Antibody Fv edits against a CATRA-associated small protein domain

The site posed a problem of charge. On this CATRA-Associated Small Protein domain-containing protein from Pseudonocardiaceae, a largely helical surface mixed many carboxylates with several arginines and small hydrophobic patches. Burying charged groups costs them their water, so a binder had to offer something in return. All structures and binding effects described here were predicted by computation, and none was measured.

Target sequence: MLEREARNDALDVLDDLLGWELPSDRWPEVSARLTALAAAVRANDSAGVTAATVQLELISPLMGPGMGKEPTVPPTDAVREQQAEIVDSLRDKPDDDHPRTG

Starting Fv: VH: QVQLQQPGAELVKPGASVKLSCKASGYTFTDDQMHWVKQRPGRGLEWIGRISPSRGYLKYNEKFKSKATLTVDKPSSTAYMQLSSLTSEDSAVYYCARRPRDDDDAGLYWGQGTTVTVSS VL: QAVVTQESALTTSPGETVTLTCRSSTGAITSSNGVNWVQEKPDHLFTGLIGGTSRLAPGVPARFSGSLIGNKAALTITGAQTEDEAIYFCALSIDGAYVFGGGTKLTVL

Residues are numbered sequentially along each chain, without an antibody numbering scheme. Heavy and light denote the binder's chains, and the template is the best design at each point. The first template, the starting Fv, could not be placed reliably on the target.

Mutant 1. Heavy R50G/S54L/R101T was disfavored by the calculation. It removed arginines from CDR-H2 and CDR-H3 and made a CDR-H2 serine hydrophobic. Neither template nor mutant had a dependable binding mode, so contacts could not explain the result.

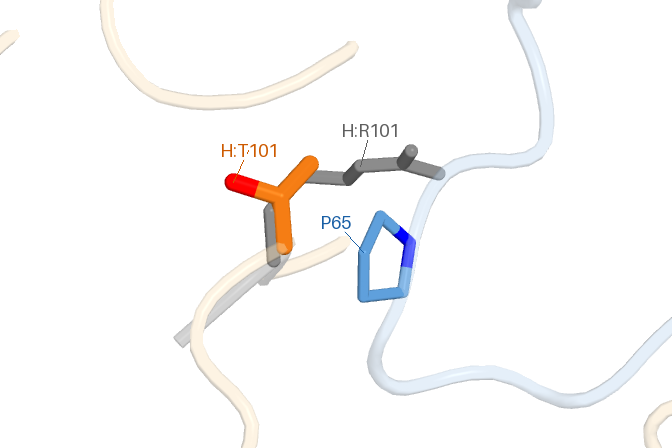
Heavy R101T near target P65, with the old binder overlaid on the new pose; close-ups show old side chains in gray, new ones in orange and target residues in blue. Each close-up shows one of several predicted models, with close polar atoms joined by dashes; a bond that most other predictions lack is treated as absent in the text.

Mutant 2. With heavy R101F/D103S and light G96Y, predicted affinity decreased. CDR-H3 lost two charges, and it and CDR-L3 each gained an aromatic ring. The placement remained uncertain, leaving no contacts to interpret.

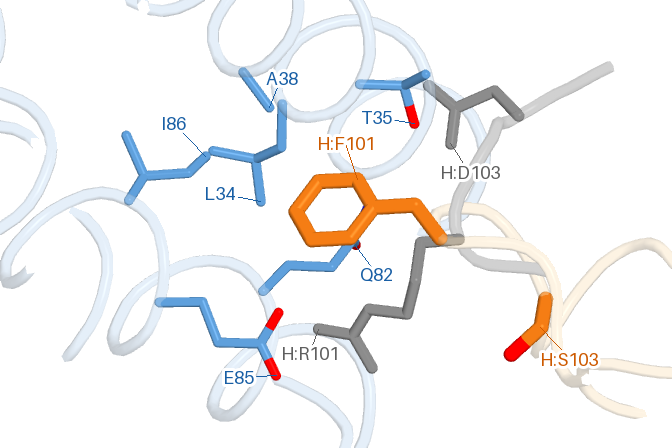
Heavy R101F/D103S near target L34, A38, Q82 and I86, with the old binder overlaid on the new pose.

Mutant 3. Heavy S52D/R99Y/D103N was disfavored by the calculation. An acid entered CDR-H2 while CDR-H3 gave up one charge of each sign. Again no trustworthy complex emerged, and the starting Fv remained the template.

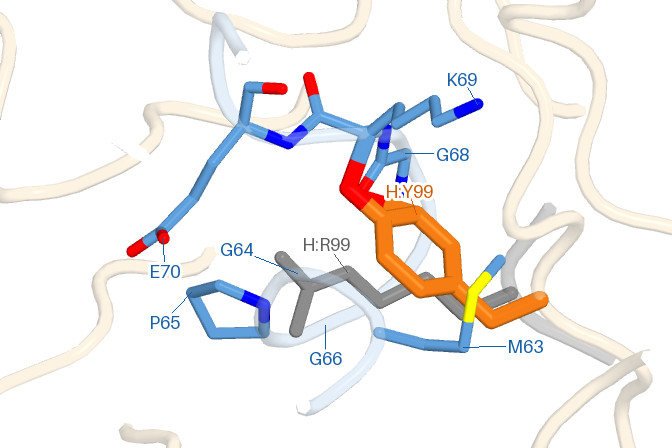
Heavy R99Y near target M63 to G66 and G68 to E70, with the old binder overlaid on the new pose.

Mutant 4. Light G34R increased predicted affinity and became the template. The Fv now had a defined pose, in which the new CDR-L1 arginine lay against target D15 and formed a salt bridge with it. Glycine had offered no side chain for such a pairing, which probably anchored the complex despite the like charge of nearby target R91.

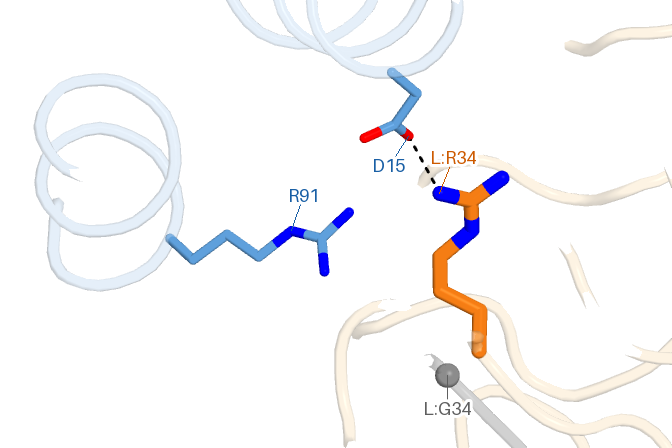
Light G34R with target D15 and R91.

Mutant 5. Heavy D104W with light R34T sharply decreased predicted affinity. Heavy D104 in CDR-H3 had only grazed target R7, whereas light R34 had held the bridge to target D15, and the mutant had no reliable pose. Threonine's lack of charge and reach was a plausible cause, although the bulky tryptophan may also have contributed.

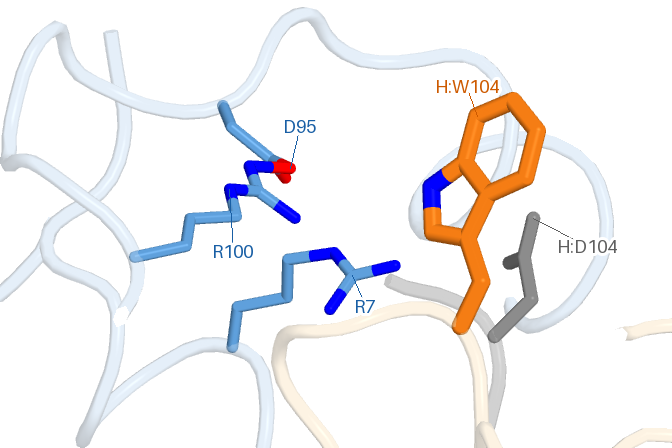
Heavy D104W near target R7, D95 and R100, with the mutant overlaid on the template's pose.

Mutant 6. Heavy R50A/L58F/D102E was strongly disfavored by the calculation, and the pose again became uncertain. Heavy R50 had formed a salt bridge from CDR-H2 to target D16. Heavy L58 had merely brushed target D16 and L62, as heavy D102 had target R4 and N8. Losing the bridge was the likeliest explanation, but that edit was not isolated.

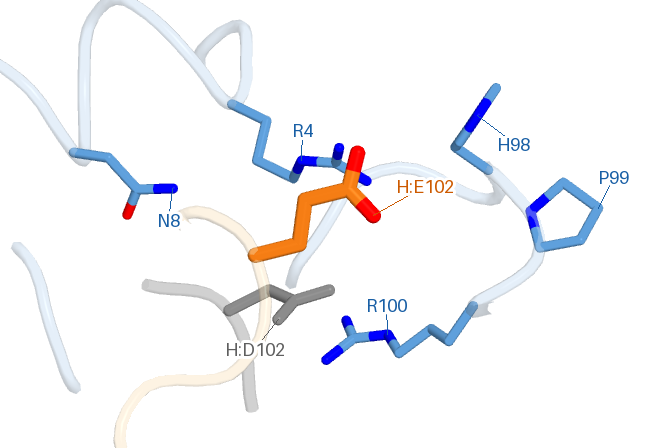
Heavy D102E near target R4, N8 and H98 to R100, with the mutant overlaid on the template's pose.

Mutant 7. For heavy S52N/R98K/Y109Q, predicted affinity decreased. Heavy S52 had hydrogen-bonded to target D12. In CDR-H3, heavy Y109 had bonded to the backbone of the target's C-terminal G102, which heavy R98 touched lightly. No dependable pose survived, perhaps because the amides could not reproduce the geometry of the two hydroxyls.

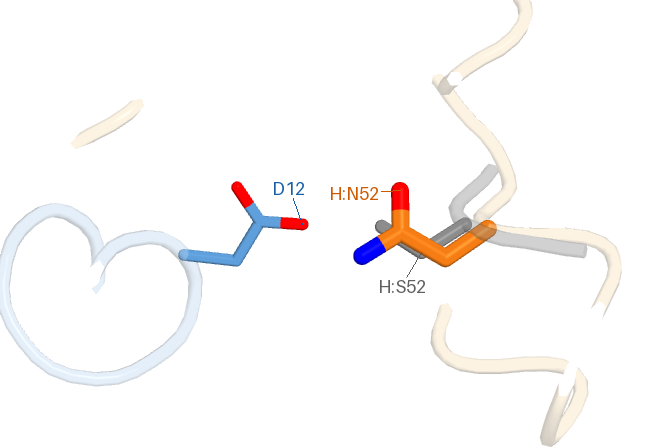
Heavy S52N near target D12, with the mutant overlaid on the template's pose.

Mutant 8. Heavy R55Q/Y57S caused a large decrease in predicted affinity. In CDR-H2, heavy R55 had formed salt bridges with target D9 and E57 and rested on target V54. Heavy Y57 had covered target V13, D16 and E57 while hydrogen-bonding to D16. Removing both the charge and the ring left the Fv without a clear placement.

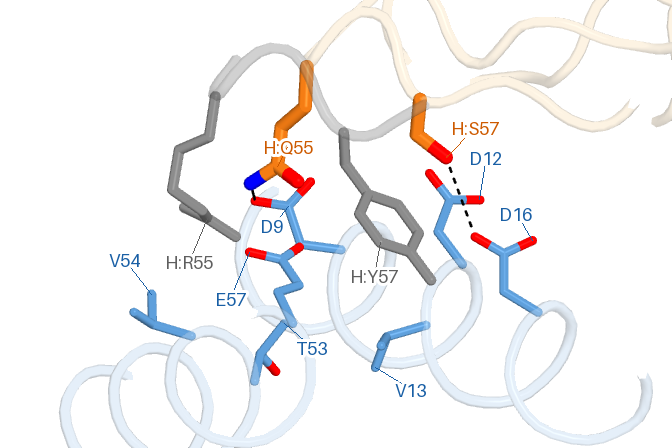
Heavy R55Q/Y57S with target D9, D12, V13, D16, T53, V54 and E57.

Mutant 9. Heavy R55N alone was strongly disfavored by the calculation. The pose was lost even with heavy Y57 intact, isolating the importance of the arginine. A short, neutral amide presumably could not replace a long cation spanning target D9 and E57.

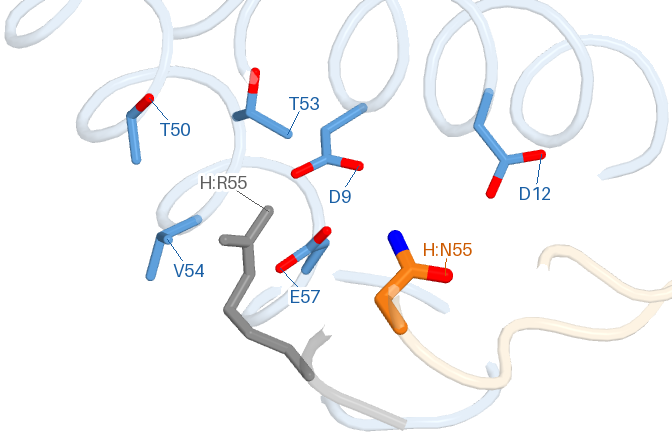
Heavy R55N with target D9, D12, T50, T53, V54 and E57.

Mutant 10. Light P58L decreased predicted affinity. The CDR-L2 proline had just reached target G102, and leucine made no lasting contact. Elsewhere, heavy D103 gained a salt bridge to target R7, but the bridges from heavy D31 to target R4 and heavy R55 to target D9 disappeared, as did heavy Q33 packing on target D12. The local contact did not explain these distant changes.

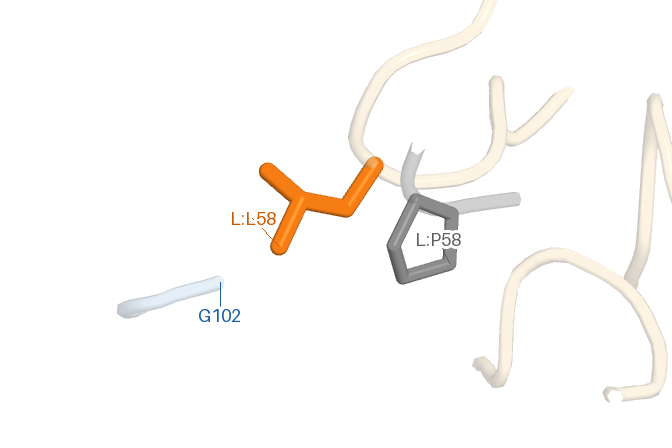
Light P58L with target G102.

Mutant 11. Heavy S54A/L58H with light D95E was disfavored by the calculation. Heavy A54 lost the serine's faint contacts with target E5 and D9, while heavy H58 settled against target L62. In CDR-L3, light E95 kept the aspartate's packing on target L18 but not on G19. The pose shifted, possibly at a net cost: heavy D31 lost its bridge to target R4, and heavy Q33 and S52 lost their contacts with target D12.

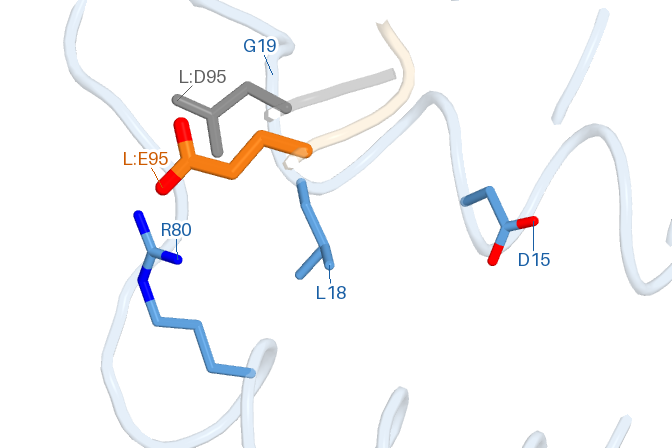
Light D95E with target D15, L18, G19 and R80.

Mutant 12. Heavy D32Y/R101H with light S32R greatly increased predicted affinity and became the template. Light R32 in CDR-L1, replacing a serine without steady contacts, formed salt bridges with target E81 and D88 and packed on target A84. Heavy H101 gave up the arginine's bridges to target D9 and D12, but lay against target N8 and L11 and hydrogen-bonded to D12. Heavy Y32 in CDR-H1 newly grazed target T101 and G102. As the pose shifted, heavy R50 gained a bridge to target D12 and heavy D31 gained contacts with target R4 and N8, while heavy Y57 released target D16. Reaching a second acidic patch may have helped, though no edit could be credited alone.

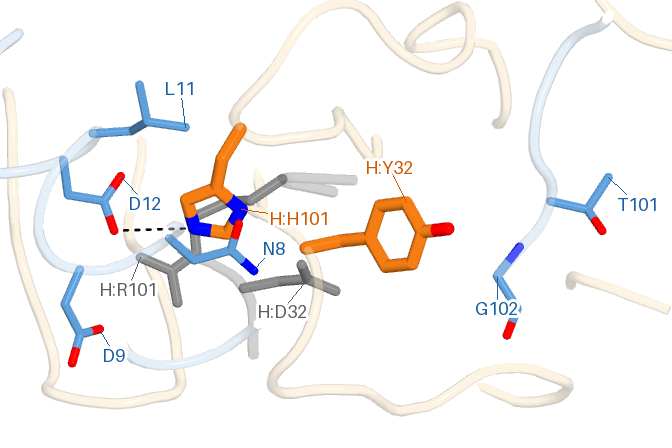
Heavy D32Y/R101H with target N8, D9, L11, D12, T101 and G102.

Mutant 13. Heavy D31N left predicted affinity essentially unchanged and was not carried forward. The CDR-H1 asparagine lost the salt bridge to target R4 but kept the packing on it and the backbone hydrogen bond to target N8. Shape therefore appeared to matter more than charge here.

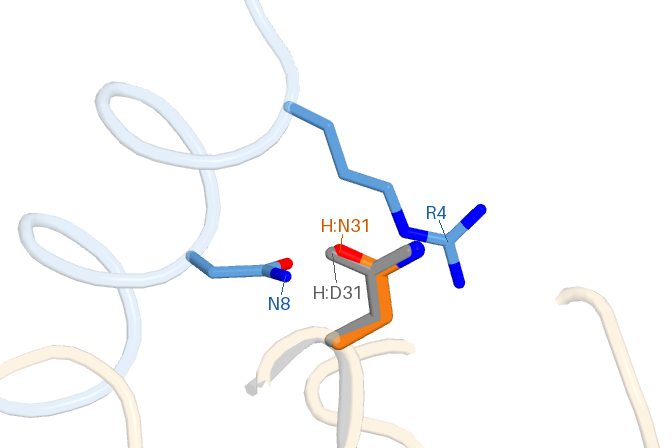
Heavy D31N with target R4 and N8.

Mutant 14. With heavy Y27E, predicted affinity decreased steeply. The CDR-H1 tyrosine had rested on target G102, whereas glutamate found no steady partner. The pose moved, costing heavy D31 its packing on target R4 and bond to N8, and heavy R50 its bridge to target D12. The ring may also have supported the shape of its own loop.

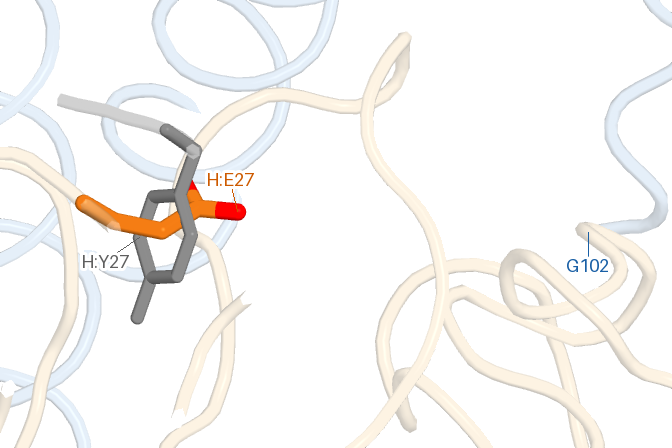
Heavy Y27E with target G102.

Mutant 15. Heavy D102E was disfavored by the calculation. The aspartate had bridged to target R7 and packed on R91; the longer glutamate bridged to target R7, R91 and R100 and packed on R7 and L11. Heavy S54 and Y57 also gained hydrogen bonds. However, heavy R50 lost its bridges to target D12 and D16, and heavy D31 its bond to target N8, suggesting that the local gains came at the expense of more useful pairings.

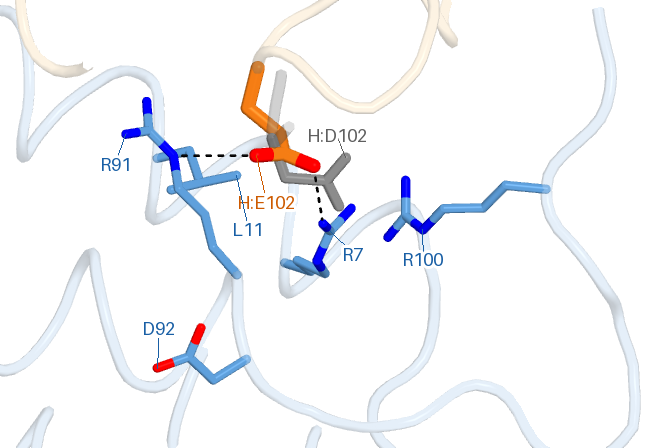
Heavy D102E with target R7, L11, R91, D92 and R100.

Mutant 16. Heavy D102L with light R32T markedly decreased predicted affinity. Leucine lay against target L11 and R91 but could not keep the bridge to target R7. Threonine lost the arginine's contacts with target E81, A84 and D88, and heavy H101 came away from target L11. Hydrophobic packing apparently did not repay the lost ion pairs, although the two edits could not be separated.

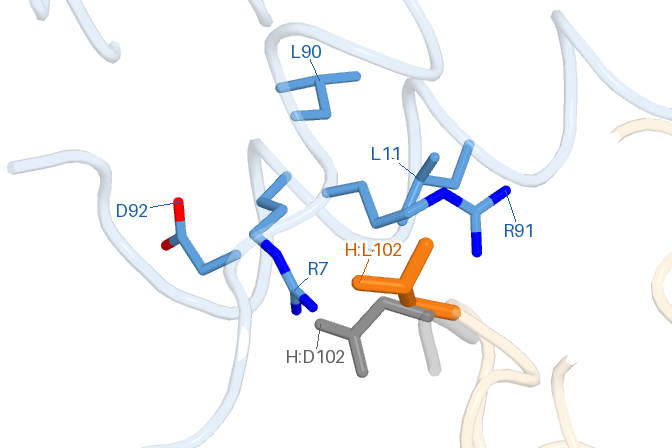
Heavy D102L with target R7, L11, L90, R91 and D92.

Mutant 17. Light R55K/S93L was favored by the calculation and became the template. In CDR-L3, light L93 packed on target D15, where serine had made no steady contact. In CDR-L2, light K55 dropped the arginine's slight contacts with target K93 and H98. The pose shifted: heavy S54 moved its hydrogen bond from target D9 to E5, heavy R50 exchanged its bridge to target D12 for packing, and heavy D31 lost its bond to target N8. Better filling beside target D15 or less crowding of positive charges could each have contributed.

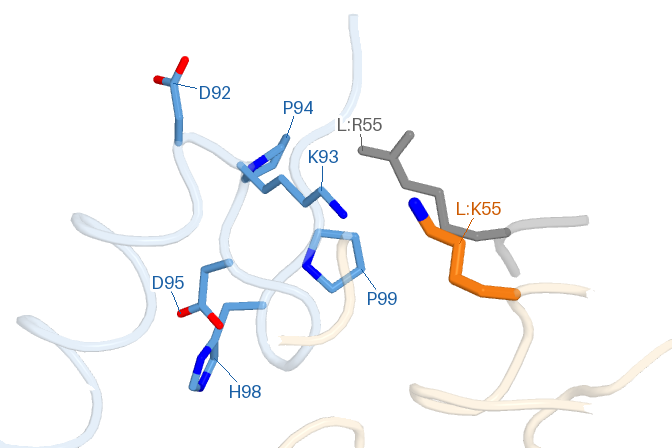
Light R55K with target D92 to D95, H98 and P99.

Mutant 18. Heavy R99L with light D95A was strongly disfavored by the calculation. Light D95 had formed a salt bridge with target R80 and a backbone-to-backbone hydrogen bond with target G19; alanine only skimmed target D15, D16, L18 and G19. The bridges from heavy D31 to target R4 and heavy D104 to target R7 also vanished. Neither residue at heavy 99 steadily touched the target, so the lost light-chain anchor was the more visible cause, though an effect on CDR-H3 shape remained possible.

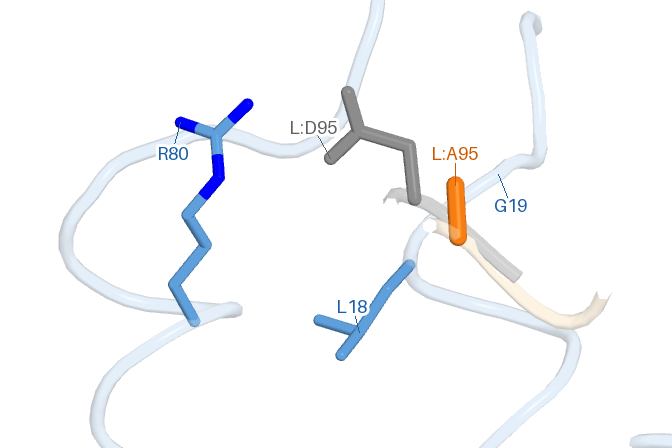
Light D95A with target L18, G19 and R80.

Mutant 17 was the best design overall, carrying heavy D32Y/R101H and light S32R/G34R/R55K/S93L. Its interface was confidently modelled, and its predicted affinity was far above that of the starting Fv.

Final Fv: VH: QVQLQQPGAELVKPGASVKLSCKASGYTFTDYQMHWVKQRPGRGLEWIGRISPSRGYLKYNEKFKSKATLTVDKPSSTAYMQLSSLTSEDSAVYYCARRPHDDDDAGLYWGQGTTVTVSS VL: QAVVTQESALTTSPGETVTLTCRSSTGAITSRNRVNWVQEKPDHLFTGLIGGTSKLAPGVPARFSGSLIGNKAALTITGAQTEDEAIYFCALLIDGAYVFGGGTKLTVL

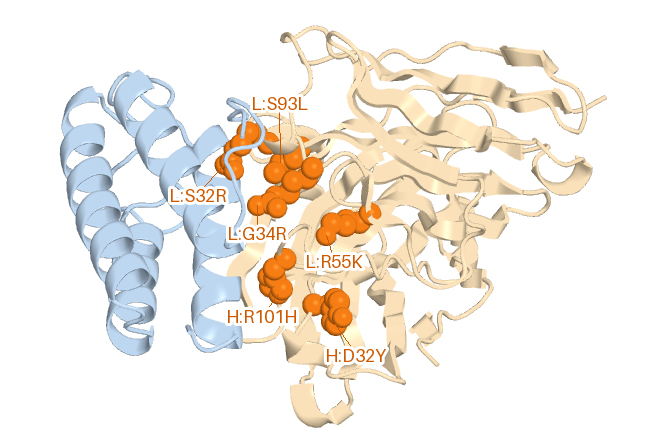
The final complex, with the target in pale blue, the binder in pale orange and side chains that differ from the start as orange spheres.

For this target, the predictions favored long cations facing the helical acids: light R34 at target D15, heavy R55 at target D9 and E57, and heavy R50 at target D16. The first two had support from single edits. Target D12 took hydrogen bonds from neutral polar side chains at heavy Q33, S52 and H101. Heavy Y57 supplied a ring over target V13 and D16, and light L93 added packing at target D15. Light R32 was retained, although only its packing on target A84 persisted in the final model.

The target's arginines were met by short acids: heavy D102 and D104 at target R7, heavy D103 at target R91, and light D95 at target R80. The charge of heavy D31 appeared dispensable. The predictions argued against neutralizing the anchoring arginines, lengthening heavy D102, putting an acid in place of heavy Y27, or replacing light P58 with leucine. Extra local salt bridges were no assurance of higher predicted affinity when established pairings were lost elsewhere.